User: The target is large ribosomal subunit protein bL21: MYAVFQSGGKQHRVSEGQTVRLEKLDIATGETVEFAEVLMIANGEEVKIGVPFVDGGVIKAEVVAHGRGEKVKIVKFRRRKHYRKQQGHRQWFTDVKITGISA

The starting antibody Fv, numbered sequentially along each chain, is: VH: QVQLVQSGAEVKKPGSSVKVSCKASGGTARYYVDSWVRQAPGQGLEYLGEVFAAFDVSNYNKKFKGRVTITADKSTSTAYMELSSLRSEDTAVYYCARSDLKGGISSIKLEYWGQGTMVTVSS VL: DVVMTQSPLSLPVTLGQPASISCRSSQSLVNSKGNNLLNWFQQRPGQSPRRLIYKASNRASGVPDRFSGSGSGTDFTLKISRVEAEDVGVYYCMQSLEDIFTFGQGTKLEIK

Expert: The structures are computed, so every effect on binding is a prediction rather than a measurement.

User: Light-chain L:S96 packs against target E45 and hydrogen-bonds to it through both backbone and side chain. What happens to affinity when L:S96→D is introduced?

Expert: Predicted affinity falls sharply, and the mutant has no reliable pose. Aspartate probably puts a negative charge beside that of E45, replacing a hydrogen-bond donor with a source of repulsion.

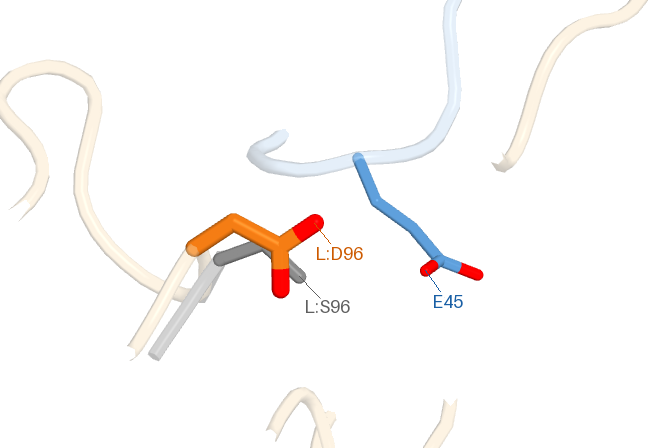
L:S96→D beside target E45, with the old side chain gray, the new one orange and target residues blue. The close-ups each come from a single predicted structure, whose polar contacts are dashed; the text counts only contacts that most of the models share.

User: Heavy-chain H:K109 hydrogen-bonds to the backbone of target G44, while its own backbone bonds to E45, which it also rests against. Does H:K109→N weaken binding?

Expert: Yes, modelled binding is far weaker, and the binder cannot be placed with confidence. Asparagine may be too short to reach G44, and it lacks a positive charge to complement E45.

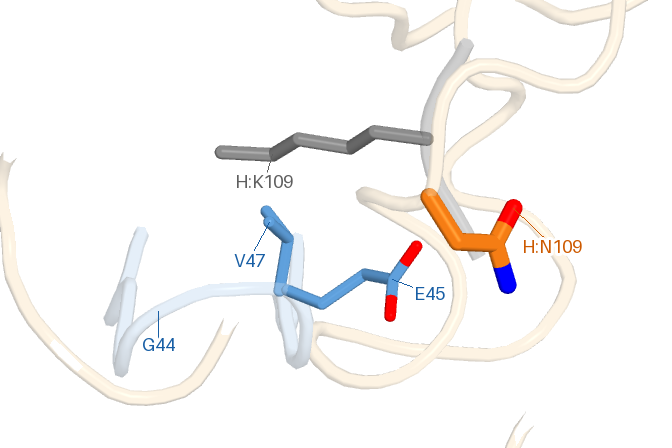
H:K109→N overlaid on the earlier pose, with target G44, E45 and V47.

User: H:N59 hydrogen-bonds to target Y2 and R13 and packs against Y2. Suppose H:N59→T were present. Would this be a poorer binder?

Expert: Yes, it is predicted to be poorer. Threonine only grazes Y2, and its shorter, branched side chain apparently cannot reproduce the amide's hydrogen bonds.

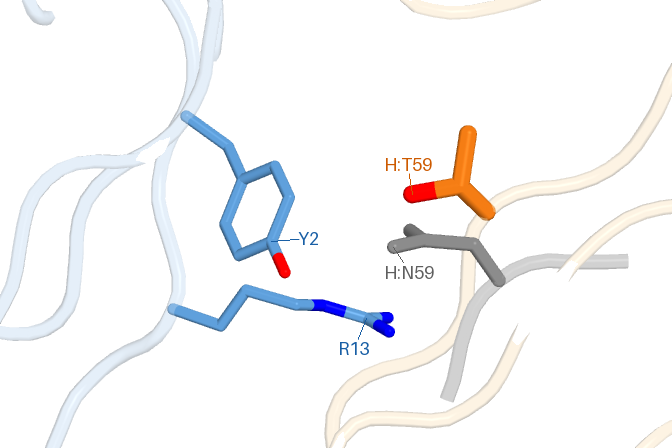
H:N59→T with target Y2 and R13.

User: H:L101, in CDR-H3, lies against target V47 and I49. What does H:L101→N do to affinity?

Expert: Computed affinity falls. Asparagine makes no lasting contact, probably being too polar for this hydrophobic patch. The backbone bonds from H:G104 to I49, H:S106 to V47 and H:K109 to E45 disappear, and new hydrogen bonds from H:I105 to I49 and L:N39 to E45 apparently do not compensate.

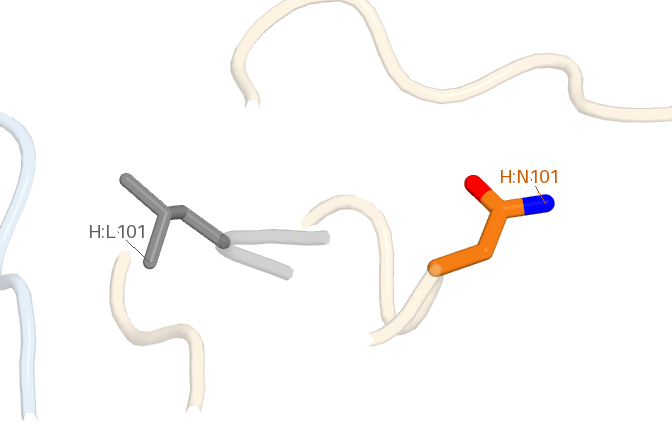
H:L101→N, with the old binder overlaid on the new pose.

User: H:F55, in CDR-H2, packs against target L39, M40 and I49. Does H:F55→L weaken binding?

Expert: No, it strengthens predicted binding, and this mutant becomes the template for further mutations. Leucine keeps the M40 contact, and H:Y31 gains one with target V51. However, H:V57 leaves Y2, and the backbone bonds from H:S58 to R13 and L:S96 to E45 are lost, so the contacts do not readily explain the gain.

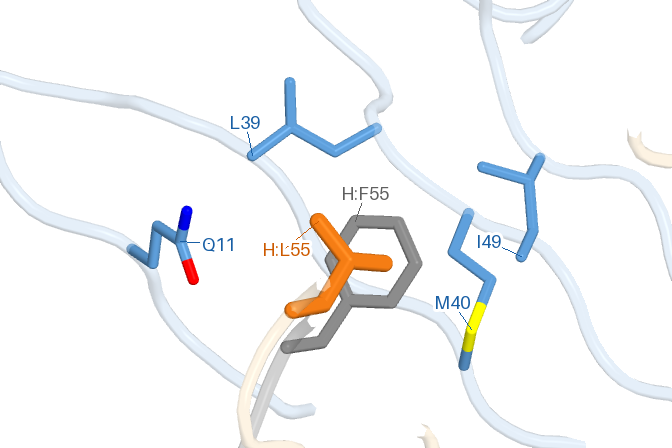
H:F55→L with target Q11, L39, M40 and I49.

User: H:I105 only brushes target V47. Would H:I105→L make the template a poorer binder?

Expert: Yes, a far poorer one in the prediction. Leucine also just brushes V47, but H:Y31 loses V51, H:F52 loses V47, and H:E50 loses a hydrogen bond to target Y2. Isoleucine's branching near the backbone may help shape CDR-H3, although the local contacts do not explain so large a drop.

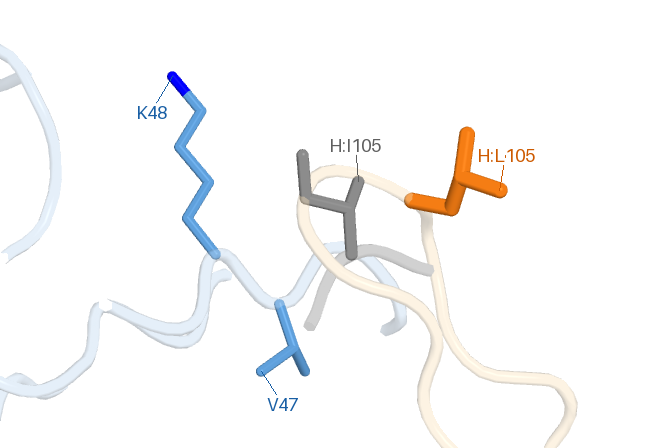
H:I105→L with target V47 and K48.

User: L:N39, in CDR-L1, scarcely reaches target E45. How does affinity respond to L:N39→H?

Expert: Modelled affinity drops steeply. Histidine packs against E45, while H:Y31 loses target V51. The ring may crowd the space around E45 and shift the binder, so added contact need not help.

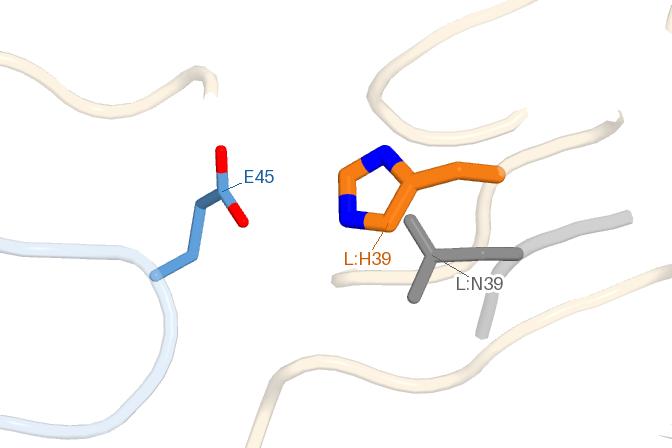
L:N39→H beside target E45.

User: H:F52 rests on target M40 and V47. Does H:F52→K weaken binding?

Expert: Yes, predicted binding is much weaker, and no dependable pose emerges. Lysine likely removes the ring's broad packing surface and forces a charge into a hydrophobic patch.

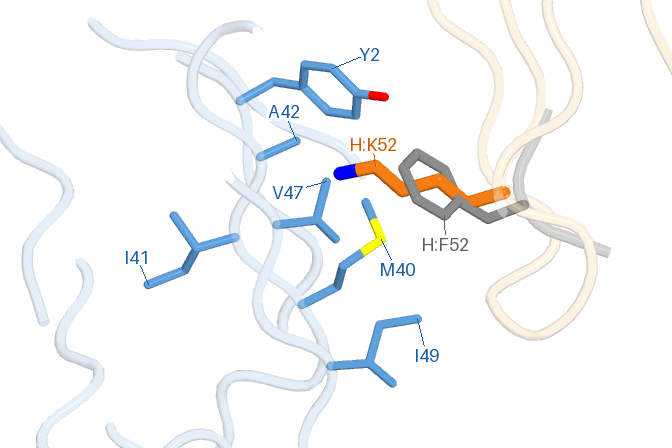
H:F52→K overlaid on the earlier pose, with target residues including M40, V47 and I49.

User: In the current template, L:S96 still packs against target E45 and keeps its side-chain hydrogen bond. Suppose L:S96→D were present here. Would the binder be poorer?

Expert: Yes, it is again predicted to be far poorer, with an uncertain pose. The same result in both backgrounds supports the idea of repulsion from E45.

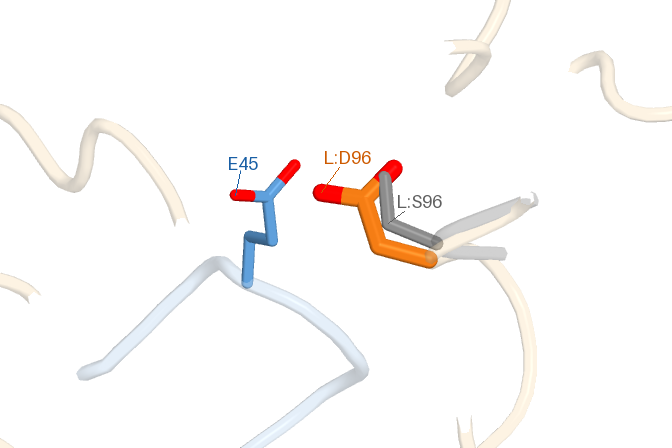
L:S96→D overlaid on the template's pose, beside target E45.

User: H:V57 packs against target V4 and R13. What happens to affinity with H:V57→E?

Expert: Computed affinity falls a long way, and the binder's placement becomes unreliable. Glutamate could in principle pair with R13, but burying its charge beside V4 probably costs more than that would return.

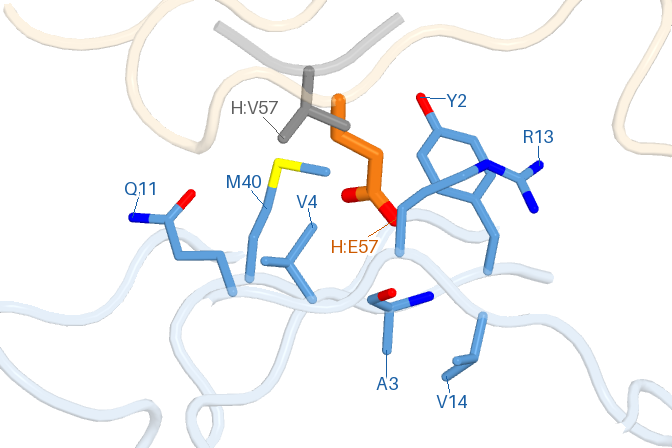
H:V57→E overlaid on the earlier pose, with target residues including Y2, V4 and R13.

User: H:G103, in CDR-H3, has no consistent contact with the target. Does H:G103→P weaken binding?

Expert: No, modelled binding strengthens, and the template now carries H:G103→P along with H:F55→L. Proline packs against target V51 and H:I105 against K48, while backbone bonds form from H:I108 to E45 and H:S58 to R13. In exchange, H:L101 leaves V47, and H:K109 gives up its bonds to G44 and E45. Proline plausibly adds hydrophobic contact while stiffening the loop in a useful shape.

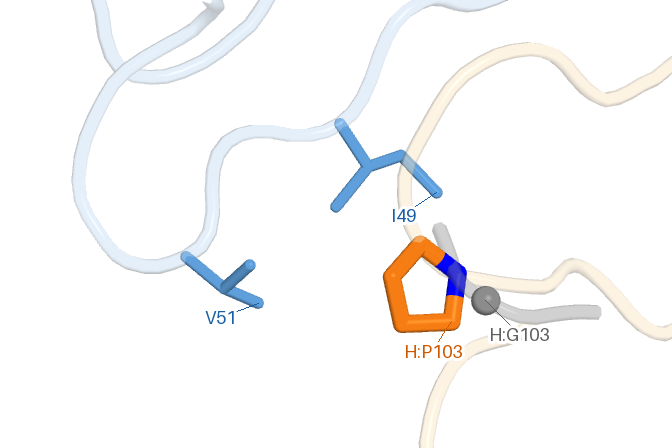
H:G103→P with target I49 and V51.

User: H:G104 pairs backbone to backbone with target I49. With H:G104→S, would the binder be poorer?

Expert: Yes, it is expected to be poorer. Serine holds no stable contact, H:I105 leaves K48, and the backbone bonds from H:S106 to V47 and H:I108 to E45 break, although H:L101 regains V47 and H:K109 returns to G44 and E45. The pairing may need a backbone conformation that glycine adopts most easily.

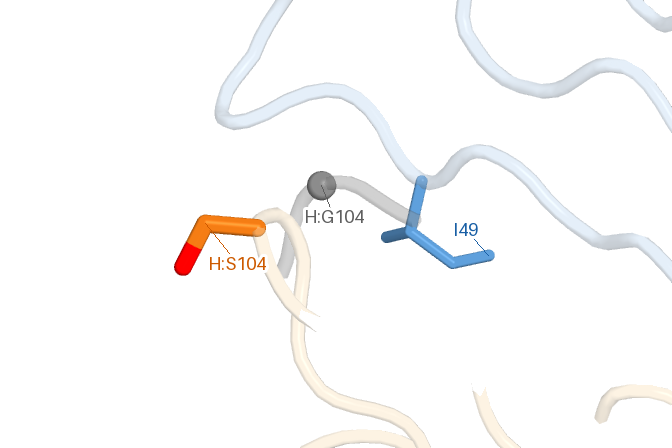
H:G104→S beside target I49.

User: H:L55 now touches target L39 and M40. What happens to affinity with the reversal H:L55→F?

Expert: Predicted affinity holds about steady, and the template keeps leucine. Phenylalanine retains those contacts and adds I49 without clear benefit. Leucine's earlier advantage may therefore depend on the surrounding sequence.

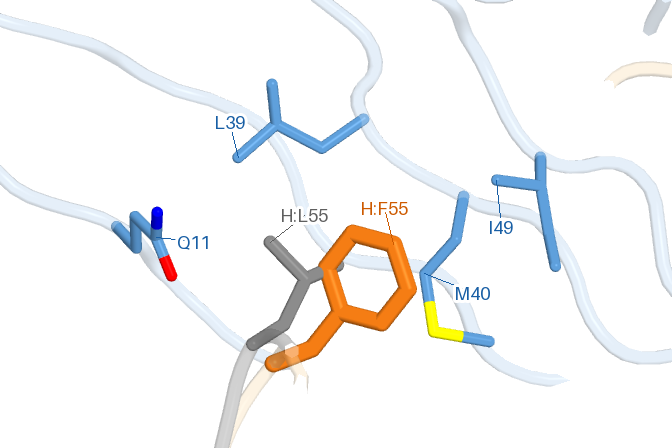
H:L55→F with target Q11, L39, M40 and I49.

User: H:S107 hydrogen-bonds to target E45. Does H:S107→T weaken binding?

Expert: No, computed binding looks essentially unaffected, and serine stays. Threonine packs against E45 in place of the hydrogen bond, apparently an even trade.

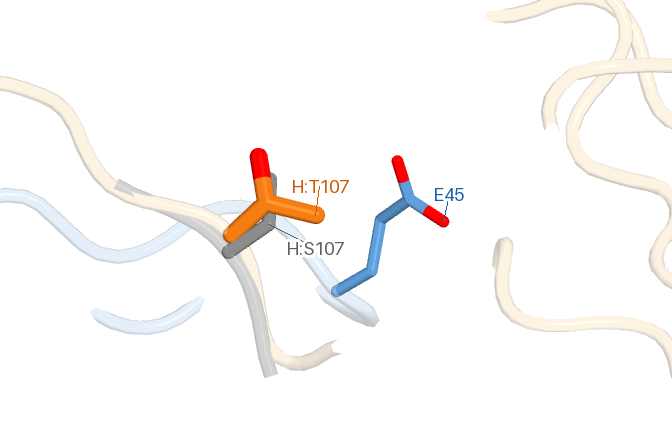
H:S107→T beside target E45.

User: Suppose H:G104→R replaced the glycine that pairs with the backbone of target I49. Would the binder be poorer?

Expert: Yes, the prediction is a poorer binder. Arginine forms a salt bridge with target D55, and H:L101 and H:K109 recover the same contacts as with serine. Yet the backbone pairing with I49, V47 and E45 goes again, as does the K48 contact. That arrangement seems to matter more than an added charge pair.

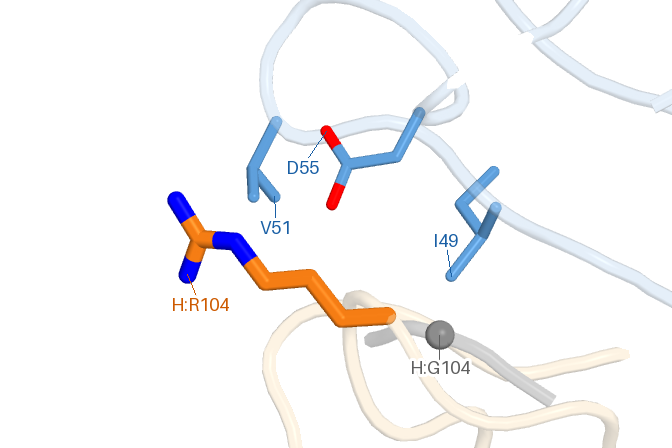
H:G104→R with target I49, V51 and D55.

User: H:I105 now lies against target K48. What happens to affinity when H:I105→P is introduced?

Expert: Modelled affinity falls. Proline loses K48 and only skims V47, although H:L101 now packs against V47 and H:S107 pairs with its backbone. H:N59 trades packing for a hydrogen bond at target Y2, H:E50 loses its bond there, and H:V57 leaves V4. As with leucine, a reshaped loop may disturb distant contacts.

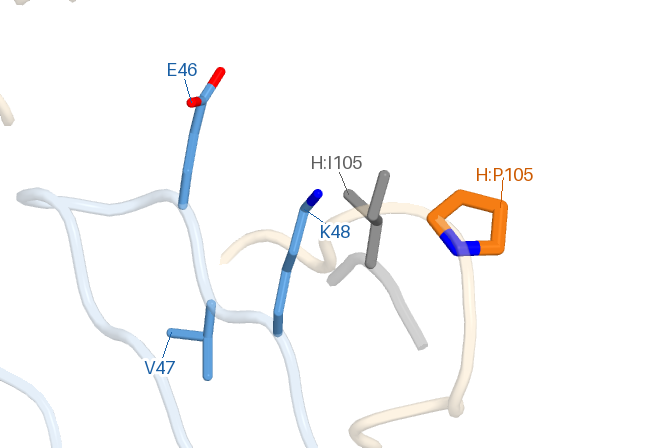
H:I105→P with target E46, V47 and K48.

User: Which design comes out best overall?

Expert: The template carrying H:F55→L and H:G103→P is predicted to bind far better than the start, with a confidently modelled interface. Its sequence is: VH: QVQLVQSGAEVKKPGSSVKVSCKASGGTARYYVDSWVRQAPGQGLEYLGEVFAALDVSNYNKKFKGRVTITADKSTSTAYMELSSLRSEDTAVYYCARSDLKPGISSIKLEYWGQGTMVTVSS VL: DVVMTQSPLSLPVTLGQPASISCRSSQSLVNSKGNNLLNWFQQRPGQSPRRLIYKASNRASGVPDRFSGSGSGTDFTLKISRVEAEDVGVYYCMQSLEDIFTFGQGTKLEIK

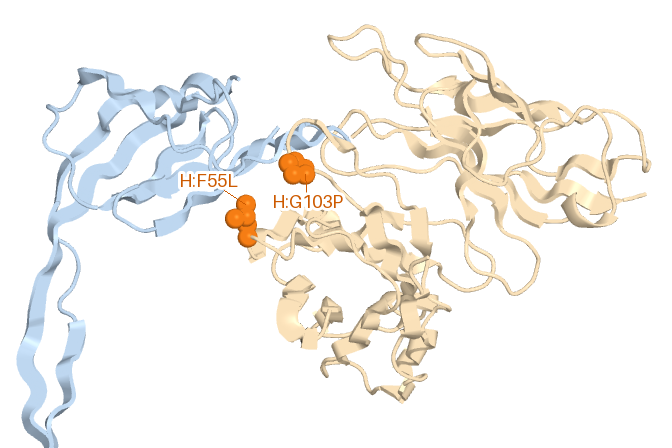
The final complex, with the target pale blue, the binder pale orange and the side chains changed by H:F55→L and H:G103→P as orange spheres.

User: What does this target want from a binder?

Expert: The predictions favor a CDR-H3 that pairs backbone to backbone with target I49, V47 and E45, through H:G104, H:S106 and H:I108. Among the residues tried, they prefer proline at H:103 against V51, glycine at H:104 and isoleucine at H:105.

They also favor hydrophobic side chains at H:L101 against I49, H:F52 against M40 and H:V57 against V4, with leucine or phenylalanine at H:55 against L39 and M40. On the polar side, H:N59 offers an amide to R13, L:S96 offers a small hydroxyl side chain to E45, and H:107 accepts serine or threonine. L:K33 pairs with E46 and L:D99 bonds to the backbone of M1 and G44, though neither is tested by mutation.

The predictions disfavor an acid at L:96, a bulkier ring at L:39, trading H:K109 for asparagine, polar or charged groups on the hydrophobic patches, and side chains that disrupt the backbone pairing, even when they bring a salt bridge.